The starting design is a nanobody modelled against ClpS, the bacterial adapter protein of the ATP-dependent Clp protease.

Target: MPQVRQKLQKPKLYRVLLLDDDYTPMDFVVFILKNFFKKNFEEATRIMLNIHHNGIGECGTYTYEVAEMKIVQVMECARQNEHPLQCVIEAK

Starting nanobody: QVQLQESGGGLVQPGGSLRLSCAASGSISSFKLLGWYRQPPGKQREWVATITSSGLLLYADSVKGRFAISRDNAKNTVYLQMNDLKPEDTAVYYCNADKNRVQSWGQGTQVTVSS

A model of the two together, with the target as the first chain:
Amino acid sequence: MPQVRQKLQKPKLYRVLLLDDDYTPMDFVVFILKNFFKKNFEEATRIMLNIHHNGIGECGTYTYEVAEMKIVQVMECARQNEHPLQCVIEAK
Amino acid sequence: QVQLQESGGGLVQPGGSLRLSCAASGSISSFKLLGWYRQPPGKQREWVATITSSGLLLYADSVKGRFAISRDNAKNTVYLQMNDLKPEDTAVYYCNADKNRVQSWGQGTQVTVSS
């Protein structure tokens, strides 16, 4: 079979986003940002406030496989703590 | 959307104090987030302090231990007590309120810390 050569492309990046809700405590969102997205307290607090203000907020930008891993980790942590927090991915 | 009006800014020497007030045109008791932001000369607006509806007080690292946010729901007013002021605190200070993702901003009040 003929060999197909593809042009080298830069990896696509994906945004990992958190959605606001009326039930997840604000300090839990700060905890998530610190522990899964390596934010310090002030950065995590700013992101948490932005999530509340805008309904949605960016936590970081990663390759697809890393972004999917972040979603799984965050969603597992939220559900284990009985919080409805939603974490989603968006192509950048 | 609530109307917000800041007051209490001015010129103060380093080490001095000022109290900023933010009067709201309506009830602030239902707002999930009430806060202060500032815009230093030539810089982008930055977060300073927030009080949540549950009473949690949050501060930027640069102002912790020097600034105190509070509110008086009966007067529909948010306060920022600023102590031990430094030249780097010079900025226009803005009051912010958020209800159901509708943000309201005040007009700003100038704080200048200079010898």

Numbering runs sequentially along each chain, without an antibody scheme. All structures and effects here are computed, and none has been confirmed by experiment.

The nanobody's CDR1 residues K32 and L33 rest against target M26 and H52. Its CDR3 gathers around target H53, while framework W47 lies along the target helix spanning E42 to L49. Each step is compared with the parent, the best design so far.

## Step 1: positions 53 and 56

What happens with S to N at position 53 and L to V at position 56?

Prediction: The pair is disfavored by the calculation. Neither original CDR2 residue touches the target consistently, so contacts do not explain the loss, and the variant cannot be placed reliably.

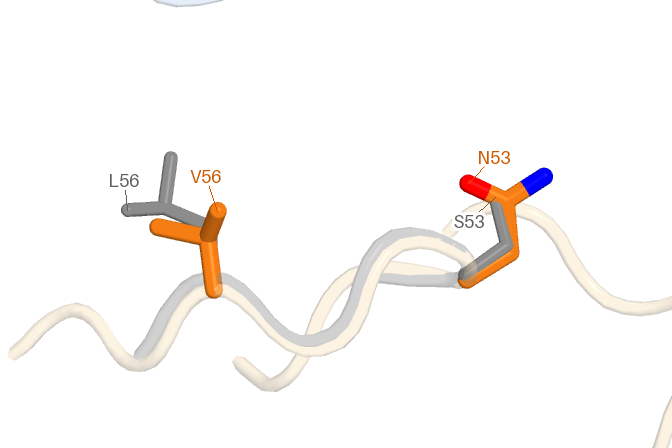
Binder S53N and L56V overlaid on the parent's pose, old side chains gray and new orange, with no target residue (otherwise blue) near enough to draw. These views use one predicted model apiece and draw its polar contacts as dashes; some don't hold up in repeat predictions, and the text doesn't count them.

## Step 2: positions 98 and 101

How do D to W at position 98 and R to I at position 101 fare?

Prediction: A large predicted loss. In CDR3, D98 hydrogen-bonds to target H53, and R101 forms a salt bridge with target D20. Hydrophobic replacements are poorly suited to these polar partners, which may explain why the binding pose becomes uncertain.

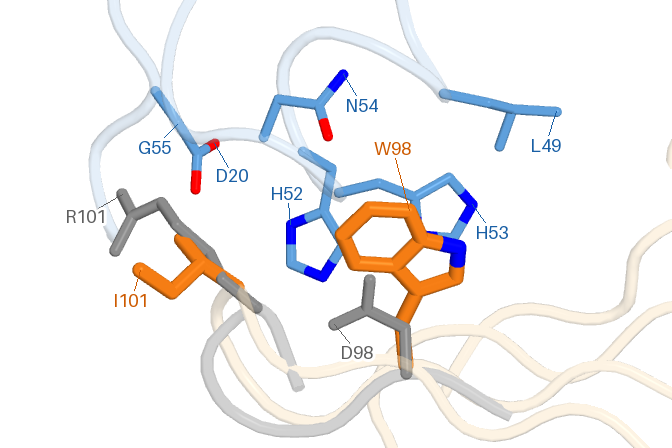
Binder D98W and R101I overlaid near target D20, H52 and H53.

## Step 3: positions 50 and 101

What about T to L at position 50 and R to P at position 101?

Prediction: Together they are predicted to be harmful. T50 in CDR2 only grazes target L49. Proline cannot reproduce R101's salt bridge and constrains the backbone, but no dependable model shows which change matters.

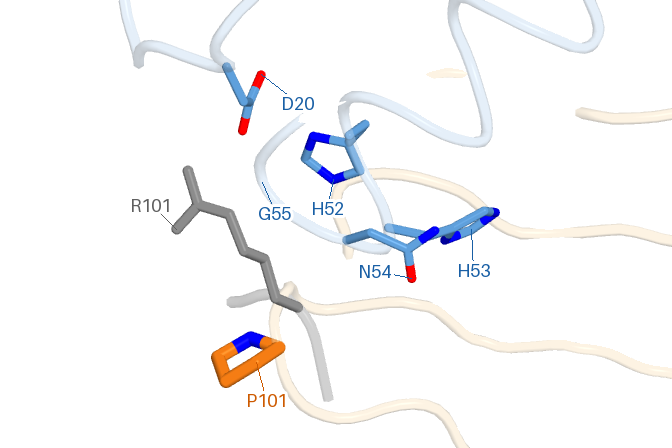
Binder R101P overlaid near target D20, H53 and G55.

## Step 4: positions 33 and 50

What follows from L to Y at position 33 and T to Y at position 50?

Prediction: The calculation strongly disfavors this. L33 nestles among target M26, L49, H52 and H53, and T50 also borders that leucine. Two aromatic rings may crowd the patch; the variant's placement is unresolved.

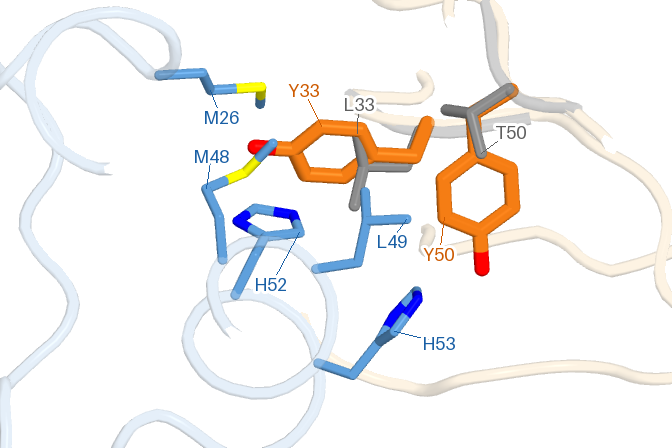
Binder L33Y and T50Y overlaid near target M26, L49 and H52.

## Step 5: positions 33 and 59

How does the design respond to L to F at position 33 and Y to I at position 59?

Prediction: With a large predicted loss. Y59 in CDR2 merely brushes target F41. Phenylalanine keeps position 33 hydrophobic, so shape may matter there, although the paired change and uncertain pose leave this open.

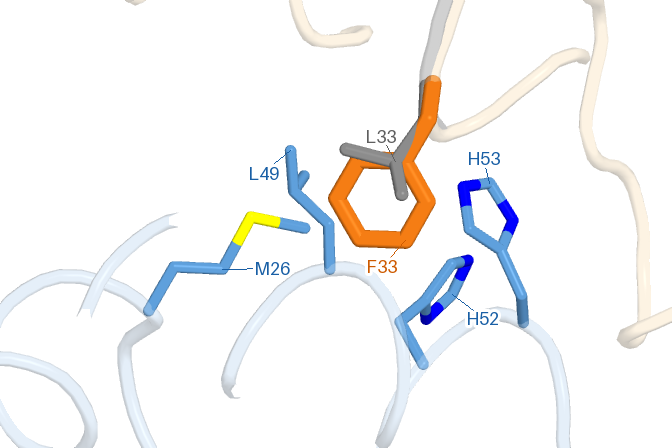
Binder L33F overlaid near target M26, L49, H52 and H53.

## Step 6: positions 32 and 98

What comes of K to F at position 32 and D to K at position 98?

Prediction: These are predicted to be harmful. One removes the charge from a residue lying against target M26 and H52. The other reverses the charge beside target H53, probably sacrificing a hydrogen bond. No trustworthy pose emerges.

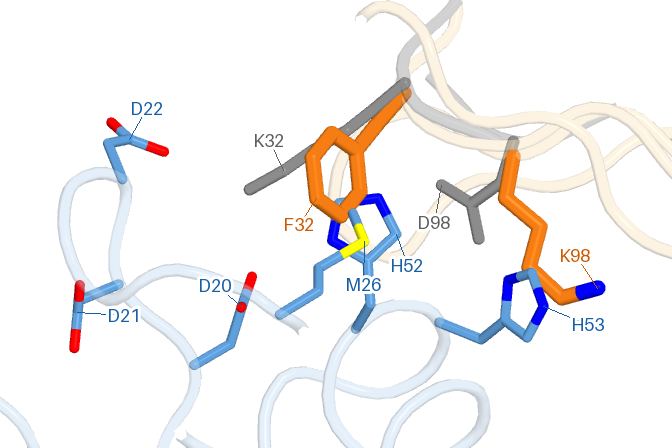
Binder K32F and D98K overlaid near target M26, H52 and H53.

## Step 7: positions 33 and 96

What do L to Q at position 33 and N to S at position 96 do?

Prediction: They are heavily disfavored by the calculation. N96 in CDR3 has only a glancing contact with target H53. Glutamine brings a polar amide to L33's largely hydrophobic surroundings, a plausible cost, though the complex is too uncertain to tell.

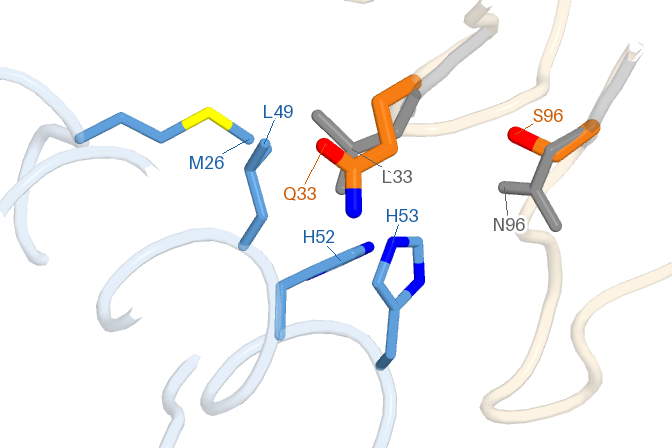
Binder L33Q and N96S overlaid near target M26, L49 and H53.

## Step 8: positions 32 and 98

What if we make K to T at position 32 and D to N at position 98?

Prediction: The predicted loss is large, with no settled pose. Threonine lacks lysine's reach toward target M26 and H52. Asparagine keeps aspartate's size beside target H53 but drops its charge. Either difference could be responsible.

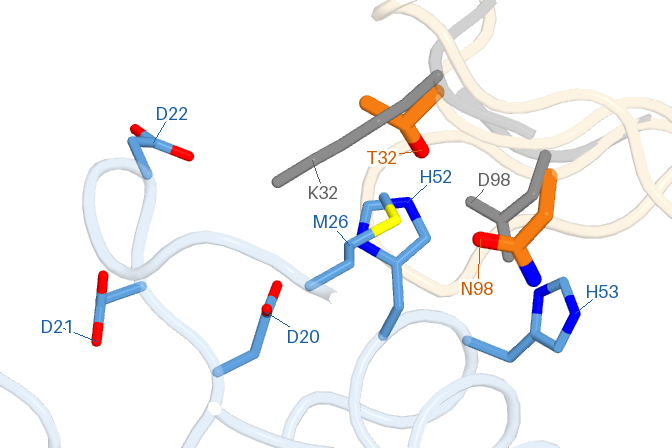
Binder K32T and D98N overlaid near target M26, H52 and H53.

## Step 9: positions 33 and 101

Where do L to V at position 33 and R to E at position 101 lead?

Prediction: They are predicted to be very harmful. Valine may underfill L33's space beside target M26, and glutamate could repel target D20. Both explanations are inferences, since the variant does not dock convincingly.

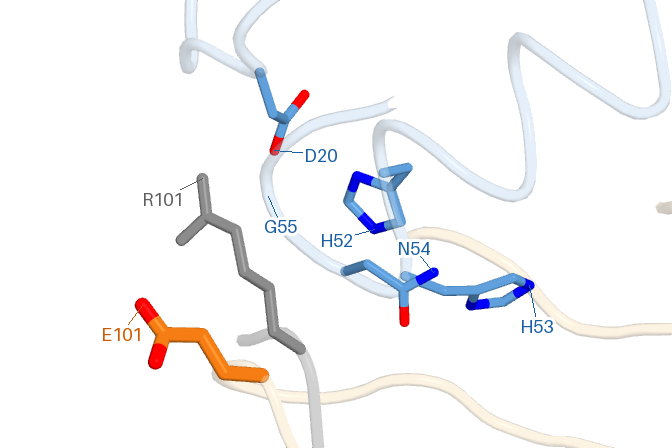
Binder R101E overlaid near target D20, H53 and G55.

## Step 10: positions 50 and 96

How about T to Q at position 50 and N to S at position 96?

Prediction: The calculation strongly disfavors the pair, and the pose is unreliable. The original residues just skim target L49 and H53, respectively, which does little to explain so large an effect.

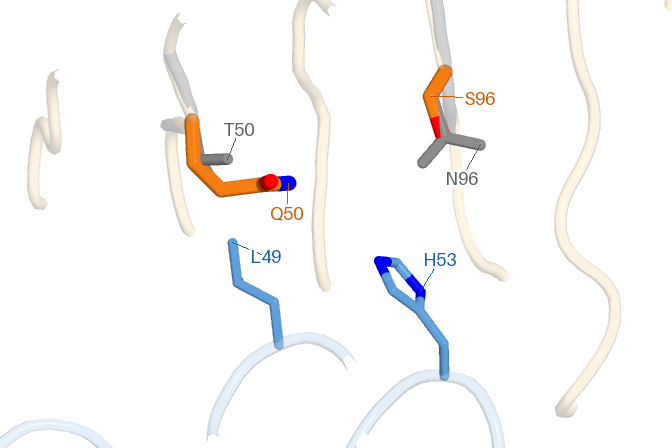
Binder T50Q and N96S overlaid near target L49 and H53.

## Step 11: positions 52 and 57

What happens with T to E at position 52 and L to V at position 57?

Prediction: A large predicted gain, making this the new parent. In CDR2, T52 simply rests on target M26. E52 also reaches target P25 and hydrogen-bonds to the M26 backbone, plausibly because a carboxylate suits the exposed amides where a helix begins. V57 lightly touches target M26, whereas L57 had no consistent partner.

The wider interface shifts too. Binder K32 now hydrogen-bonds to the backbone of target D21 and T24 and leans on D22. Binder L33, W47 and L58 lose contact with target L49, E42 and T45, respectively. Neither change can take sole credit.

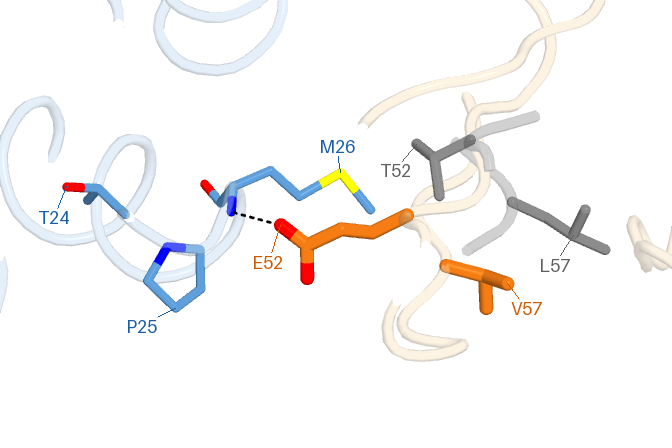
Binder T52E and L57V near target T24, P25 and M26.

## Step 12: positions 52 and 56

What follows from E to F at position 52 and L to Y at position 56?

Prediction: The combination is predicted to be very harmful. Phenylalanine cannot make E52's hydrogen bond. L56 now lies against target M26 and D27, where tyrosine may be too bulky. The model cannot position this variant with confidence.

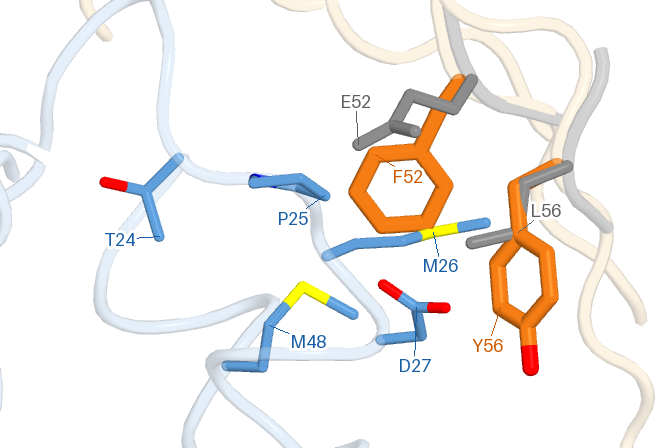
Binder E52F and L56Y overlaid near target P25, M26 and D27.

## Step 13: positions 51 and 96

How do I to V at position 51 and N to Q at position 96 fare?

Prediction: They are strongly favored by the calculation, and both enter the parent. CDR2 position 51 grazes target M26 before and after, while Q96 gives up N96's faint contact with target H53. Framework K64 newly meets target F41, but these small differences hardly explain the gain.

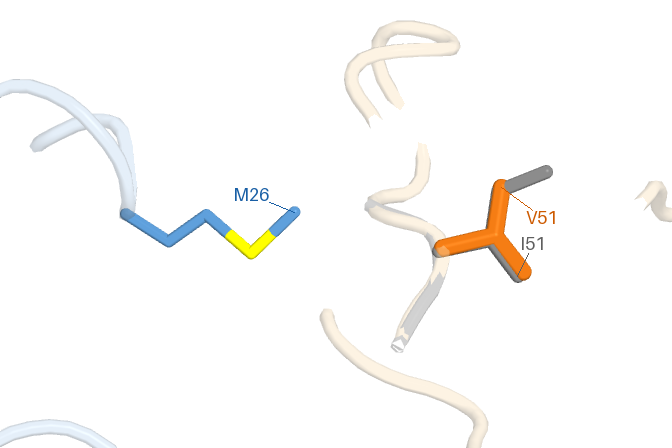
Binder I51V near target M26.

## Step 14: positions 57 and 101

What comes of V to I at position 57 and R to S at position 101?

Prediction: A large predicted loss, with the pose in doubt. Isoleucine adds bulk at the fringe of target M26. R101 now rests on target N54, which serine may be too short to reach.

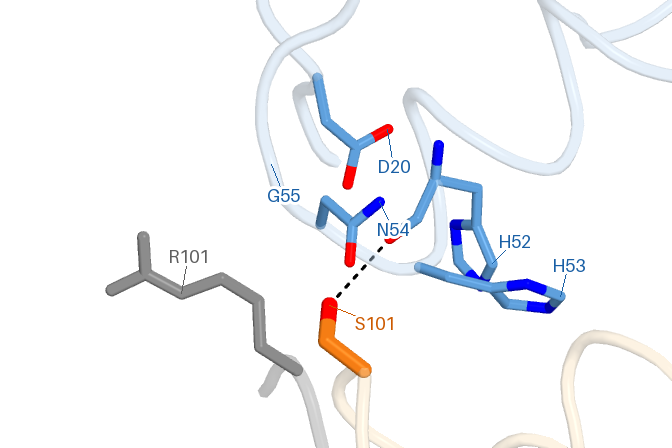
Binder R101S near target H53, N54 and G55.

## Step 15: positions 53 and 59

What about S to N at position 53 and Y to L at position 59?

Prediction: This is predicted to be helpful and becomes the parent. Position 53 still has no regular partner, and L59 brushes target F41 as Y59 did, so contacts offer no explanation. The same asparagine was part of a loss in step 1, with a different companion change and parent.

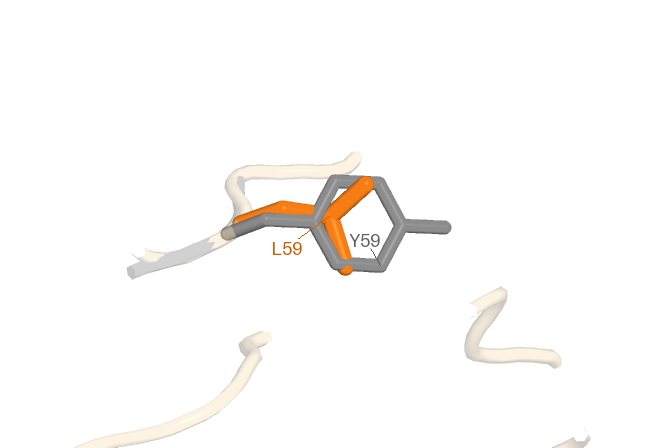
Binder Y59L, with no target residue near enough to draw.

## Step 16: positions 33 and 58

What do L to R at position 33 and L to G at position 58 do?

Prediction: The calculation strongly disfavors them, finding no reliable pose. Both leucines touch target M26, with L33 also meeting H52 and CDR2's L58 meeting F41. Adding charge and deleting a side chain probably spoil this hydrophobic packing.

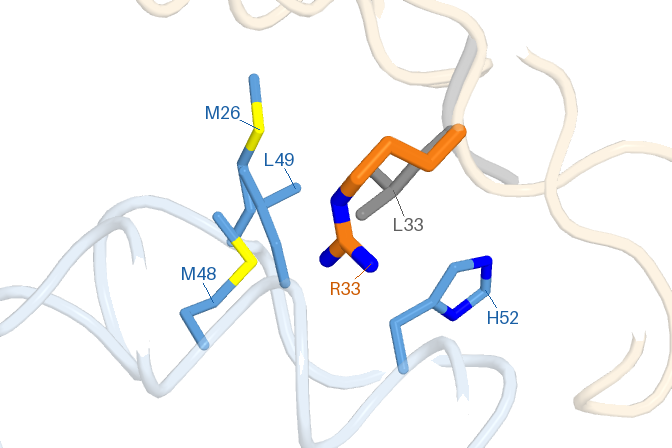
Binder L33R overlaid near target M26, L49 and H52.

## The resulting design

The best design comes from step 15 and carries V51, E52, N53, V57, L59 and Q96. Its interface is confidently modelled, with a large predicted gain over the start.

Final nanobody: QVQLQESGGGLVQPGGSLRLSCAASGSISSFKLLGWYRQPPGKQREWVATVENSGLVLLADSVKGRFAISRDNAKNTVYLQMNDLKPEDTAVYYCQADKNRVQSWGQGTQVTVSS

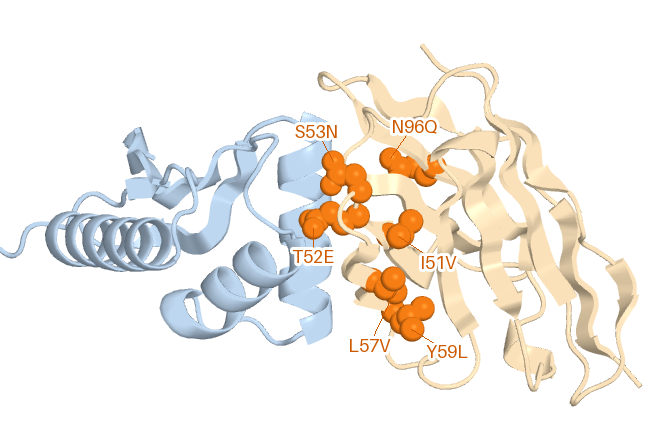
The final complex, with the target pale blue, the binder pale orange and side chains differing from the start as orange spheres.

## What this target wants

The predictions favor surrounding target M26 with binder L33, T50, L58 and E52, the last adding a backbone hydrogen bond. Aromatic W47 covers target F41, T45 and L49, with K64 also against F41.

Polar side chains suit the neighboring regions. Binder K32 hydrogen-bonds to the backbone of target D21 and T24, D98 and Q103 to target H53, and R101 to the backbone of target N54. Binder D61 makes a backbone hydrogen bond with target E42 despite their like charges, a pairing that remains untested.

The calculations favor keeping leucine at binder position 33, where aromatic, smaller, polar and charged replacements all accompany losses. They also argue against replacing K32, T50, E52, L58, D98 or R101 with the residues tried. Because every step pairs two changes, these individual preferences remain inferences.